Biochemist: The target is a PadR family transcriptional regulator from the Terrabacteria group: MKGLTELLKGVLEGMILQKISNGETYGYEITKYLNDLGFDEIVEGTVYTILLRVEKKGLVEVEKKKICSRPS
The starting antibody Fv is: VH: EVQLVESGGGLVQPGRSLKLSCLASGSTIKNMVMKWIRQAPGKGLEWVASIRPDGDTPYYADTVKGRFTISRDNARNTLYLQMTSLRSEDTALYYCAADDFFTPPEDKEFWGPGTVVTVSS VL: EIVLTQSPTTMAASPGEKVTLNCLASSSVYSITWYQQKSGASPKLWIYGTSNLASGVPNRFSGSGSGTSYSLAISSMEAEDVATYYCLHDRFGRSITFGAGTKLELK

Here is the predicted structure of the unmutated complex.
Amino acid sequence: MKGLTELLKGVLEGMILQKISNGETYGYEITKYLNDLGFDEIVEGTVYTILLRVEKKGLVEVEKKKICSRPS
Amino acid sequence: EVQLVESGGGLVQPGRSLKLSCLASGSTIKNMVMKWIRQAPGKGLEWVASIRPDGDTPYYADTVKGRFTISRDNARNTLYLQMTSLRSEDTALYYCAADDFFTPPEDKEFWGPGTVVTVSS
Amino acid sequence: EIVLTQSPTTMAASPGEKVTLNCLASSSVYSITWYQQKSGASPKLWIYGTSNLASGVPNRFSGSGSGTSYSLAISSMEAEDVATYYCLHDRFGRSITFGAGTKLELK
Repeated sequence: MKGLTELLKGVLEGMILQKISNGETYGYEITKYLNDLGFDEIVEGTVYTILLRVEKKGLVEVEKKKICSRPS
Repeated sequence: EVQLVESGGGLVQPGRSLKLSCLASGSTIKNMVMKWIRQAPGKGLEWVASIRPDGDTPYYADTVKGRFTISRDNARNTLYLQMTSLRSEDTALYYCAADDFFTPPEDKEFWGPGTVVTVSS
Repeated sequence: EIVLTQSPTTMAASPGEKVTLNCLASSSVYSITWYQQKSGASPKLWIYGTSNLASGVPNRFSGSGSGTSYSLAISSMEAEDVATYYCLHDRFGRSITFGAGTKLELK
């Protein structure tokens, strides 16, 4: 099931990056956004793990919990 | 609610070592950004070090890099600061602080009362 | 690399006066955080994300700014507002920079 889990993480990563590209946000707003789209099982912990990964890759900037897109 | 209590401060001579501890209660620190922030007598706040939950990645201010080591023991719910090659400029009240990234941003920071480190001959 | 310069170093205000504290960043940032520290106490989160009041902060406080220039304002000074106020920039624990603080006193 590792391939399916990695595929889900990739889809969620893409959705989170798209949400952030539309403006500054917070982790709880991202979680609510995903839940409102039908991902009711996604909890803040899962979002947090993905945010750490994308921040480490340099795709977003985080300043005191505020998450912003990094310019290309 | 997380409660933080620092310990291990004291009077030490320059060049010596001291290890600070910060015991957390009320919730686990496993998923928090943990920080040491210091304040010299009559002076402002100065960041010392942080440790992030992703792989326990440490970050240091330039003034302490190479001399101080931040670490944590999640089983004991405790944050540490190992200080070596202490200088008089390291004299300060050392605060432990926690930032819970997953809670609403408005009030999810926690601070201890601090522990005093005095580096003097 | 980011340096935060707070001004004035000390300010005195009478009850009811408007107060403005300034924070200048050496290069552009996305947001600034403000702490309040009373004598003998640990700092408290006061304003985050430039303009959001932390829980329990009176509505007479406000934060504003963008780019390099930020401020904390009090619409009507009260005695309980006597404290030192620090601006800071926190890159998610990678680096944290504090201004030197502004000491606000009652005139």

Structural biologist: Every structure and binding outcome here is computed rather than measured.

Biochemist: Numbering each chain sequentially, with H: for heavy, L: for light and target residues unprefixed, would you expect H:F102E/L:F92R to help this binder engage the target?

Structural biologist: No, it should hinder engagement, so the start remains our reference, the best design so far. Both swaps trade aromatic rings in the third CDR loops for charges. That may remove useful packing surface, but neither design is placed reliably enough to tell.

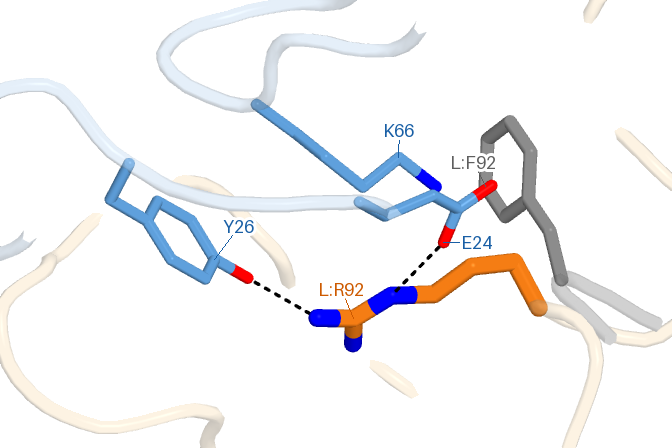
L:F92R near Glu24, Tyr26 and Lys66, with the old binder laid onto the new pose, the old side chain gray, the new orange and target residues blue. Throughout, dashed lines are the polar contacts of just the one model drawn; some don't hold up in repeat predictions, and the text doesn't count them.

Biochemist: Is the H:D56G variant worse at binding than the reference?

Structural biologist: No, it is predicted to be better and becomes the reference. The complex now has a credible pose, although H:Gly56 in CDR-H2 makes no lasting target contact. Removing a charge or freeing the loop may help indirectly.

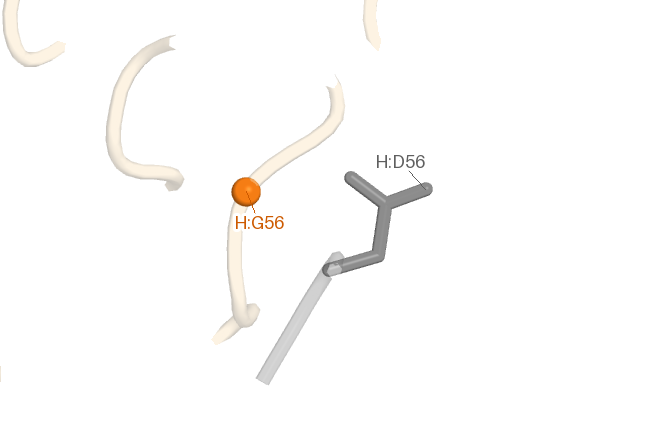
H:D56G, with no target residue close enough to draw.

Biochemist: After H:K108S, how well does this binder bind?

Structural biologist: Far less well, by prediction. H:Lys108 in CDR-H3 has no consistent target partner, yet with serine the pose becomes uncertain. The contacts don't explain this.

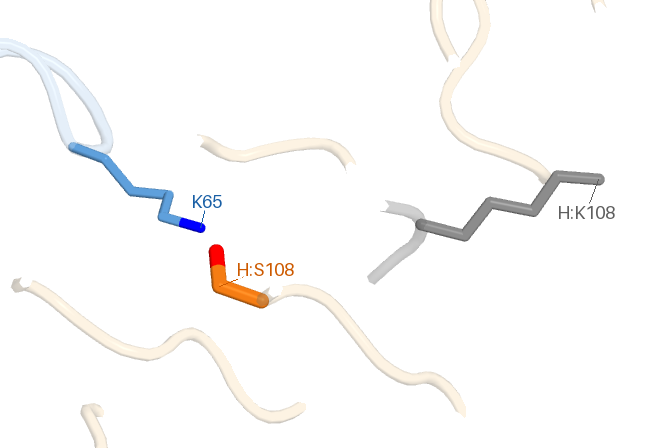
H:K108S near Lys65, laid onto the earlier pose.

Biochemist: Would you expect L:Y30E to help engagement?

Structural biologist: No, it should hinder it greatly. L:Tyr30 in CDR-L1 rests against Glu61, Glu63 and Cys68, with a backbone hydrogen bond to Glu63. The variant has no dependable pose, plausibly because those two target glutamates repel the new one.

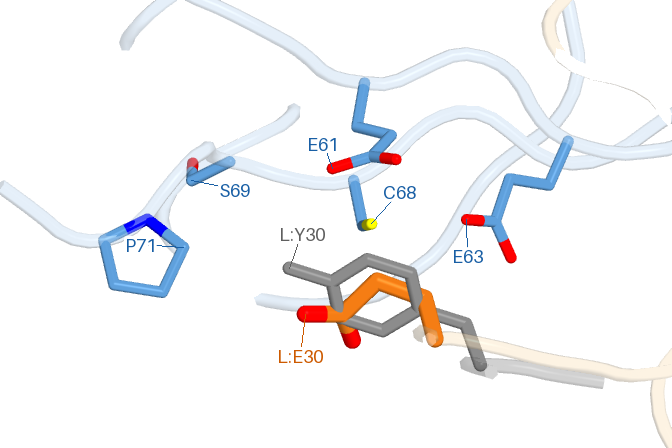
L:Y30E near Glu61, Glu63 and Cys68.

Biochemist: Is L:D90P worse at binding than the reference?

Structural biologist: Yes, it is predicted to be far worse. L:Asp90 in CDR-L3 lies against Lys64, and their backbones share a hydrogen bond. Proline lacks an amide hydrogen and restricts the backbone, which may spoil that pairing and explain why no clear pose emerges.

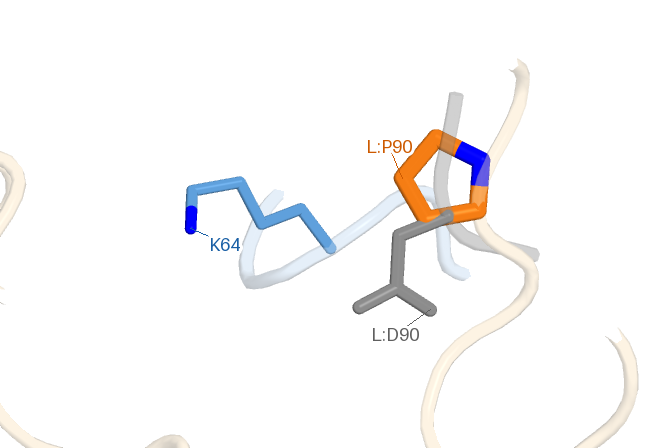
L:D90P beside Lys64.

Biochemist: How well does it bind after L:R91Y?

Structural biologist: Predicted binding falls sharply. L:Arg91 in CDR-L3 forms a salt bridge with Glu61, though it also sits near the like-charged Arg70. With tyrosine, the binder cannot be placed reliably. Perhaps a broad, rigid ring fits poorly here.

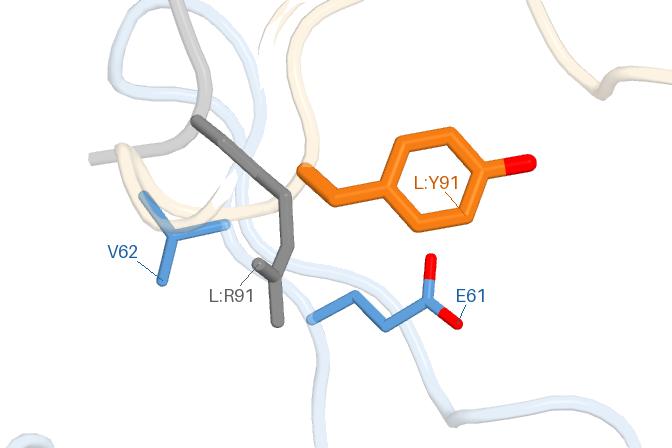
L:R91Y near Glu61 and Val62.

Biochemist: Should H:D100Y help the binder engage?

Structural biologist: No, I expect a large setback. H:Asp100 in CDR-H3 makes a backbone hydrogen bond to Lys65, while the variant has no settled pose. Replacing a small acid with a bulky ring might disturb the loop's shape.

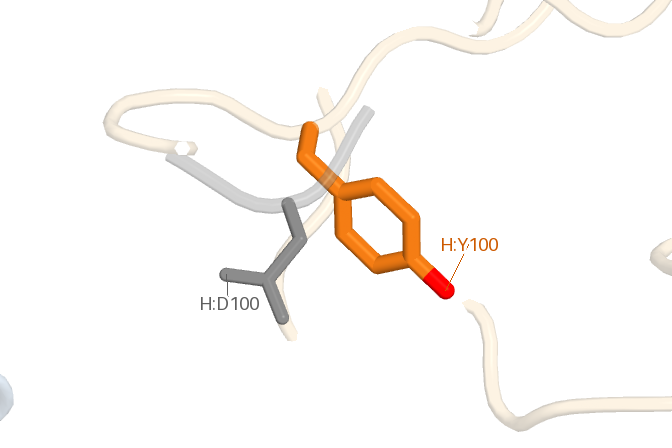
H:D100Y, with no target residue near enough to show.

Biochemist: Does L:S31R bind worse than the reference?

Structural biologist: Yes, much worse in the prediction. L:Ser31 in CDR-L1 holds Glu63 through backbone and side-chain hydrogen bonds. Arginine might seem a natural partner for glutamate, but the pose becomes doubtful, suggesting that small size matters more here than opposite charge.

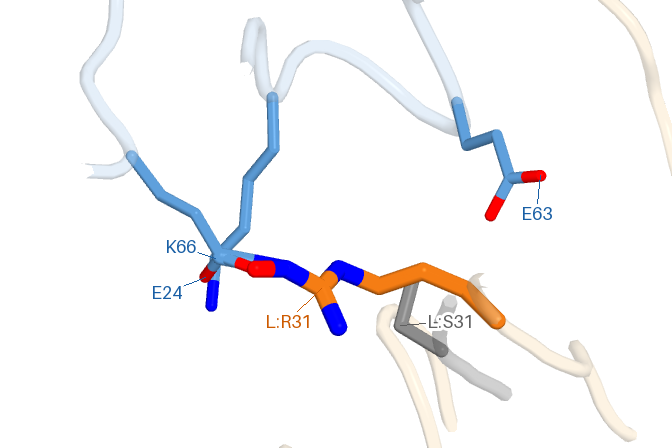
L:S31R near Glu24, Glu63 and Lys66.

Biochemist: After H:F101N, how does binding fare?

Structural biologist: It is expected to be far weaker. H:Phe101 in CDR-H3 nestles against Tyr48, Leu51, Lys65 and Ile67, a largely hydrophobic patch. Small, polar asparagine probably cannot fill that space, and no convincing pose remains.

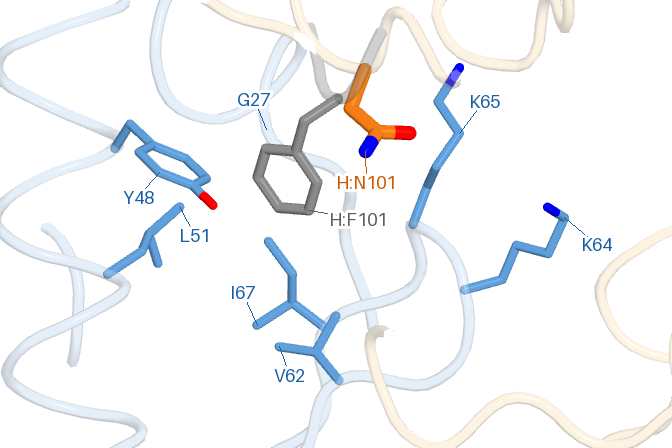
H:F101N laid onto the earlier pose, near Tyr48, Leu51, Lys65 and Ile67.

Biochemist: Would you expect H:E109D/L:R91M to help?

Structural biologist: Yes, it should help, and both swaps join the reference. H:Asp109 in CDR-H3 keeps the salt bridge to Lys64. L:Met91 only grazes Val62, giving up both the Glu61 bridge and the like-charge encounter with Arg70, so that bridge seems dispensable.

Elsewhere, H:Arg52 now meets Leu52, while L:Thr33 and L:Asp90 gain hydrogen bonds to Glu63. H:Asp99 loses its Lys65 salt bridge, and L:Tyr30 lets go of Glu63. Neither swap can be credited alone.

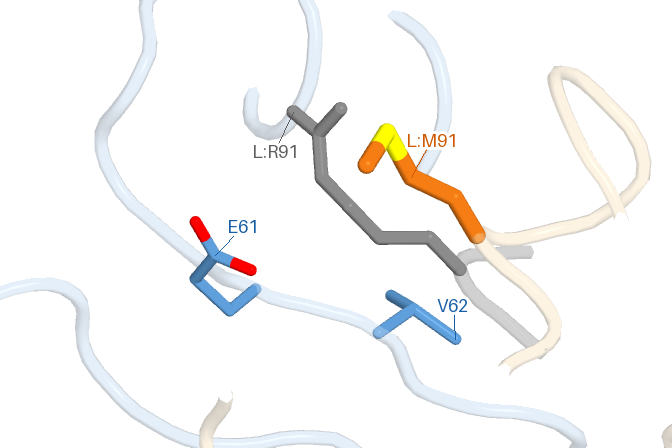
L:R91M near Glu61 and Val62.

Biochemist: Is H:P105V/L:R94L worse at binding than this reference?

Structural biologist: Yes, it is modelled as far worse, with no trustworthy pose. H:Pro105 in CDR-H3 leans on Tyr26 and Tyr28, and L:Arg94 in CDR-L3 lies against Glu55 in a salt bridge. Valine removes proline's rigidity and leucine removes the charge, so either could be responsible.

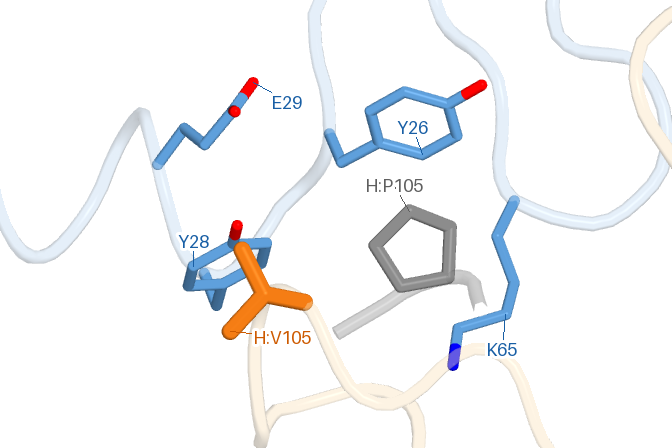
H:P105V laid onto the earlier pose, near Tyr26 and Tyr28.

Biochemist: After L:Y30S, how well does it bind?

Structural biologist: Better, by prediction, making this the reference. The tyrosine's packing against Glu61, Cys68 and Pro71 gives way to a backbone hydrogen bond to Lys66. Packing also lapses between H:Asp99 and Lys65, and between L:Arg94 and Glu55. The ring appears unnecessary, which supports charge as glutamate's problem at this position.

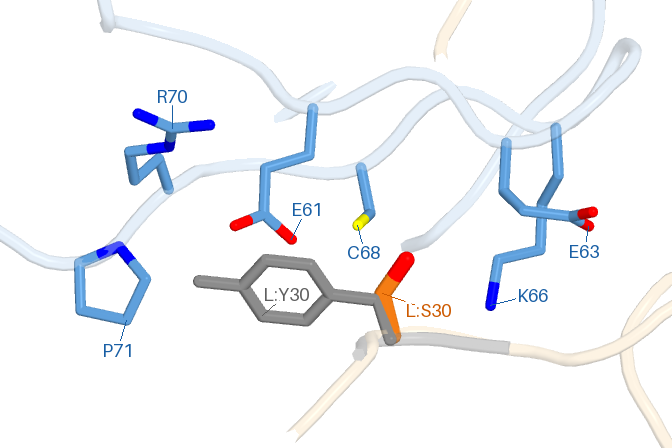
L:Y30S near Glu61, Lys66, Cys68 and Pro71.

Biochemist: Would H:T103L/L:L88K help engagement?

Structural biologist: No, it should hinder it severely, leaving the pose unresolved. H:Thr103 in CDR-H3 hydrogen-bonds to Lys65, and L:Leu88 in CDR-L3 just brushes Glu63 and Lys64. The new leucine might crowd its loop, or the new lysine might repel Lys64. I can't separate the two.

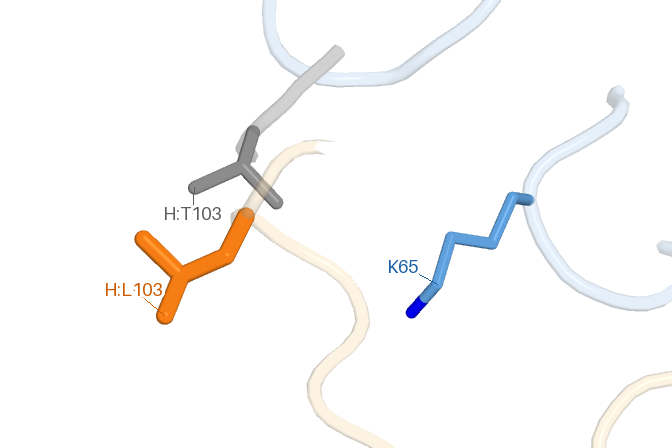
H:T103L beside Lys65.

Biochemist: Is H:F101M/H:P105K a worse binder than the reference?

Structural biologist: Yes, computed binding is much poorer, and the placement is unreliable. H:Phe101 covers its hydrophobic patch, now including Gly27 and Val62, while H:Pro105 sits against Tyr26 and Tyr28. Flexible chains may be poor substitutes for these rings, though either swap could dominate.

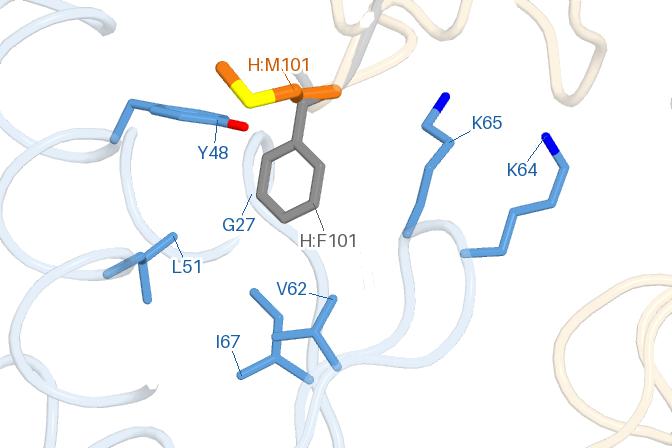
H:F101M laid onto the earlier pose, near Tyr48, Leu51, Val62 and Ile67.

Biochemist: After H:T103G/H:K108S, how well does it bind?

Structural biologist: It is predicted to bind better, and both swaps are kept. H:Gly103 gives up threonine's hydrogen bonds to Lys65 and only skims Tyr28. H:Ser108 gains a backbone hydrogen bond to Lys65, where lysine had no stable contact. The H:Asp100 bond to Lys65 disappears, as does packing of H:Pro105 against Tyr28 and L:Tyr35 against Lys64.

H:K108S alone is strongly unfavorable in an earlier reference, so context seems to matter. Glycine may let the loop rearrange, but the intervening swaps could also contribute.

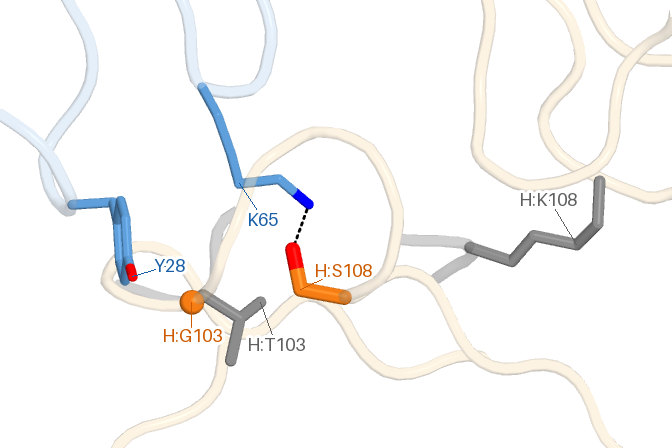
H:T103G/H:K108S near Tyr28 and Lys65.

Biochemist: Which design is best overall?

Structural biologist: That one, with far better predicted binding than the start and a confidently modelled interface. It carries H:D56G/H:T103G/H:K108S/H:E109D and L:Y30S/L:R91M: VH: EVQLVESGGGLVQPGRSLKLSCLASGSTIKNMVMKWIRQAPGKGLEWVASIRPDGGTPYYADTVKGRFTISRDNARNTLYLQMTSLRSEDTALYYCAADDFFGPPEDSDFWGPGTVVTVSS VL: EIVLTQSPTTMAASPGEKVTLNCLASSSVSSITWYQQKSGASPKLWIYGTSNLASGVPNRFSGSGSGTSYSLAISSMEAEDVATYYCLHDMFGRSITFGAGTKLELK

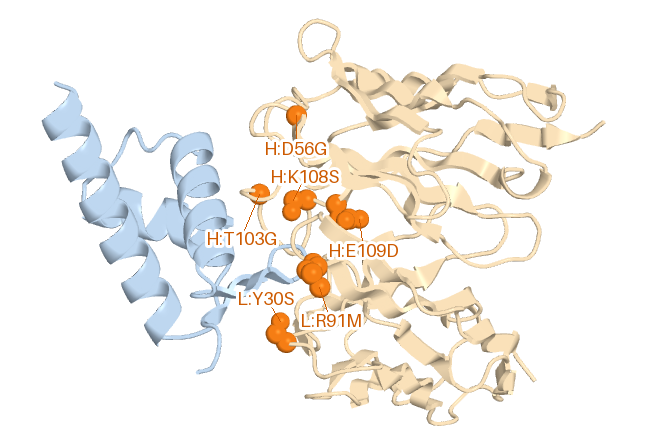
The final complex, with the target pale blue, the binder pale orange and side chains differing from the start as orange spheres.

Biochemist: What does this target want from a binder?

Structural biologist: The predictions favor aromatic rings against its helices and neighboring strands: H:Phe101 on Tyr48, Leu51 and Ile67, H:Phe102 on Val47 and Tyr48, and L:Phe92 on Tyr48, Leu51, Leu52 and Val62. H:Pro104 and H:Pro105 cover Tyr28 and Tyr26.

Around that core, they favor complementary charges, with H:Asp99 and H:Asp109 at Lys64, H:Asp99 also at Lys65, and L:Arg94 at Glu55. Small hydroxyl residues, L:Ser31 and L:Thr33, suit Glu63, while L:Asp90 and L:Phe92 pair backbone to backbone with Lys64 and Val62.

They disfavor an acid at L:30, arginine at L:31, proline at L:90, tyrosine at L:91 or H:100, and loss of the H:Phe101 ring. Even residues without lasting target contacts can matter, so each swap is best judged alongside its neighbors.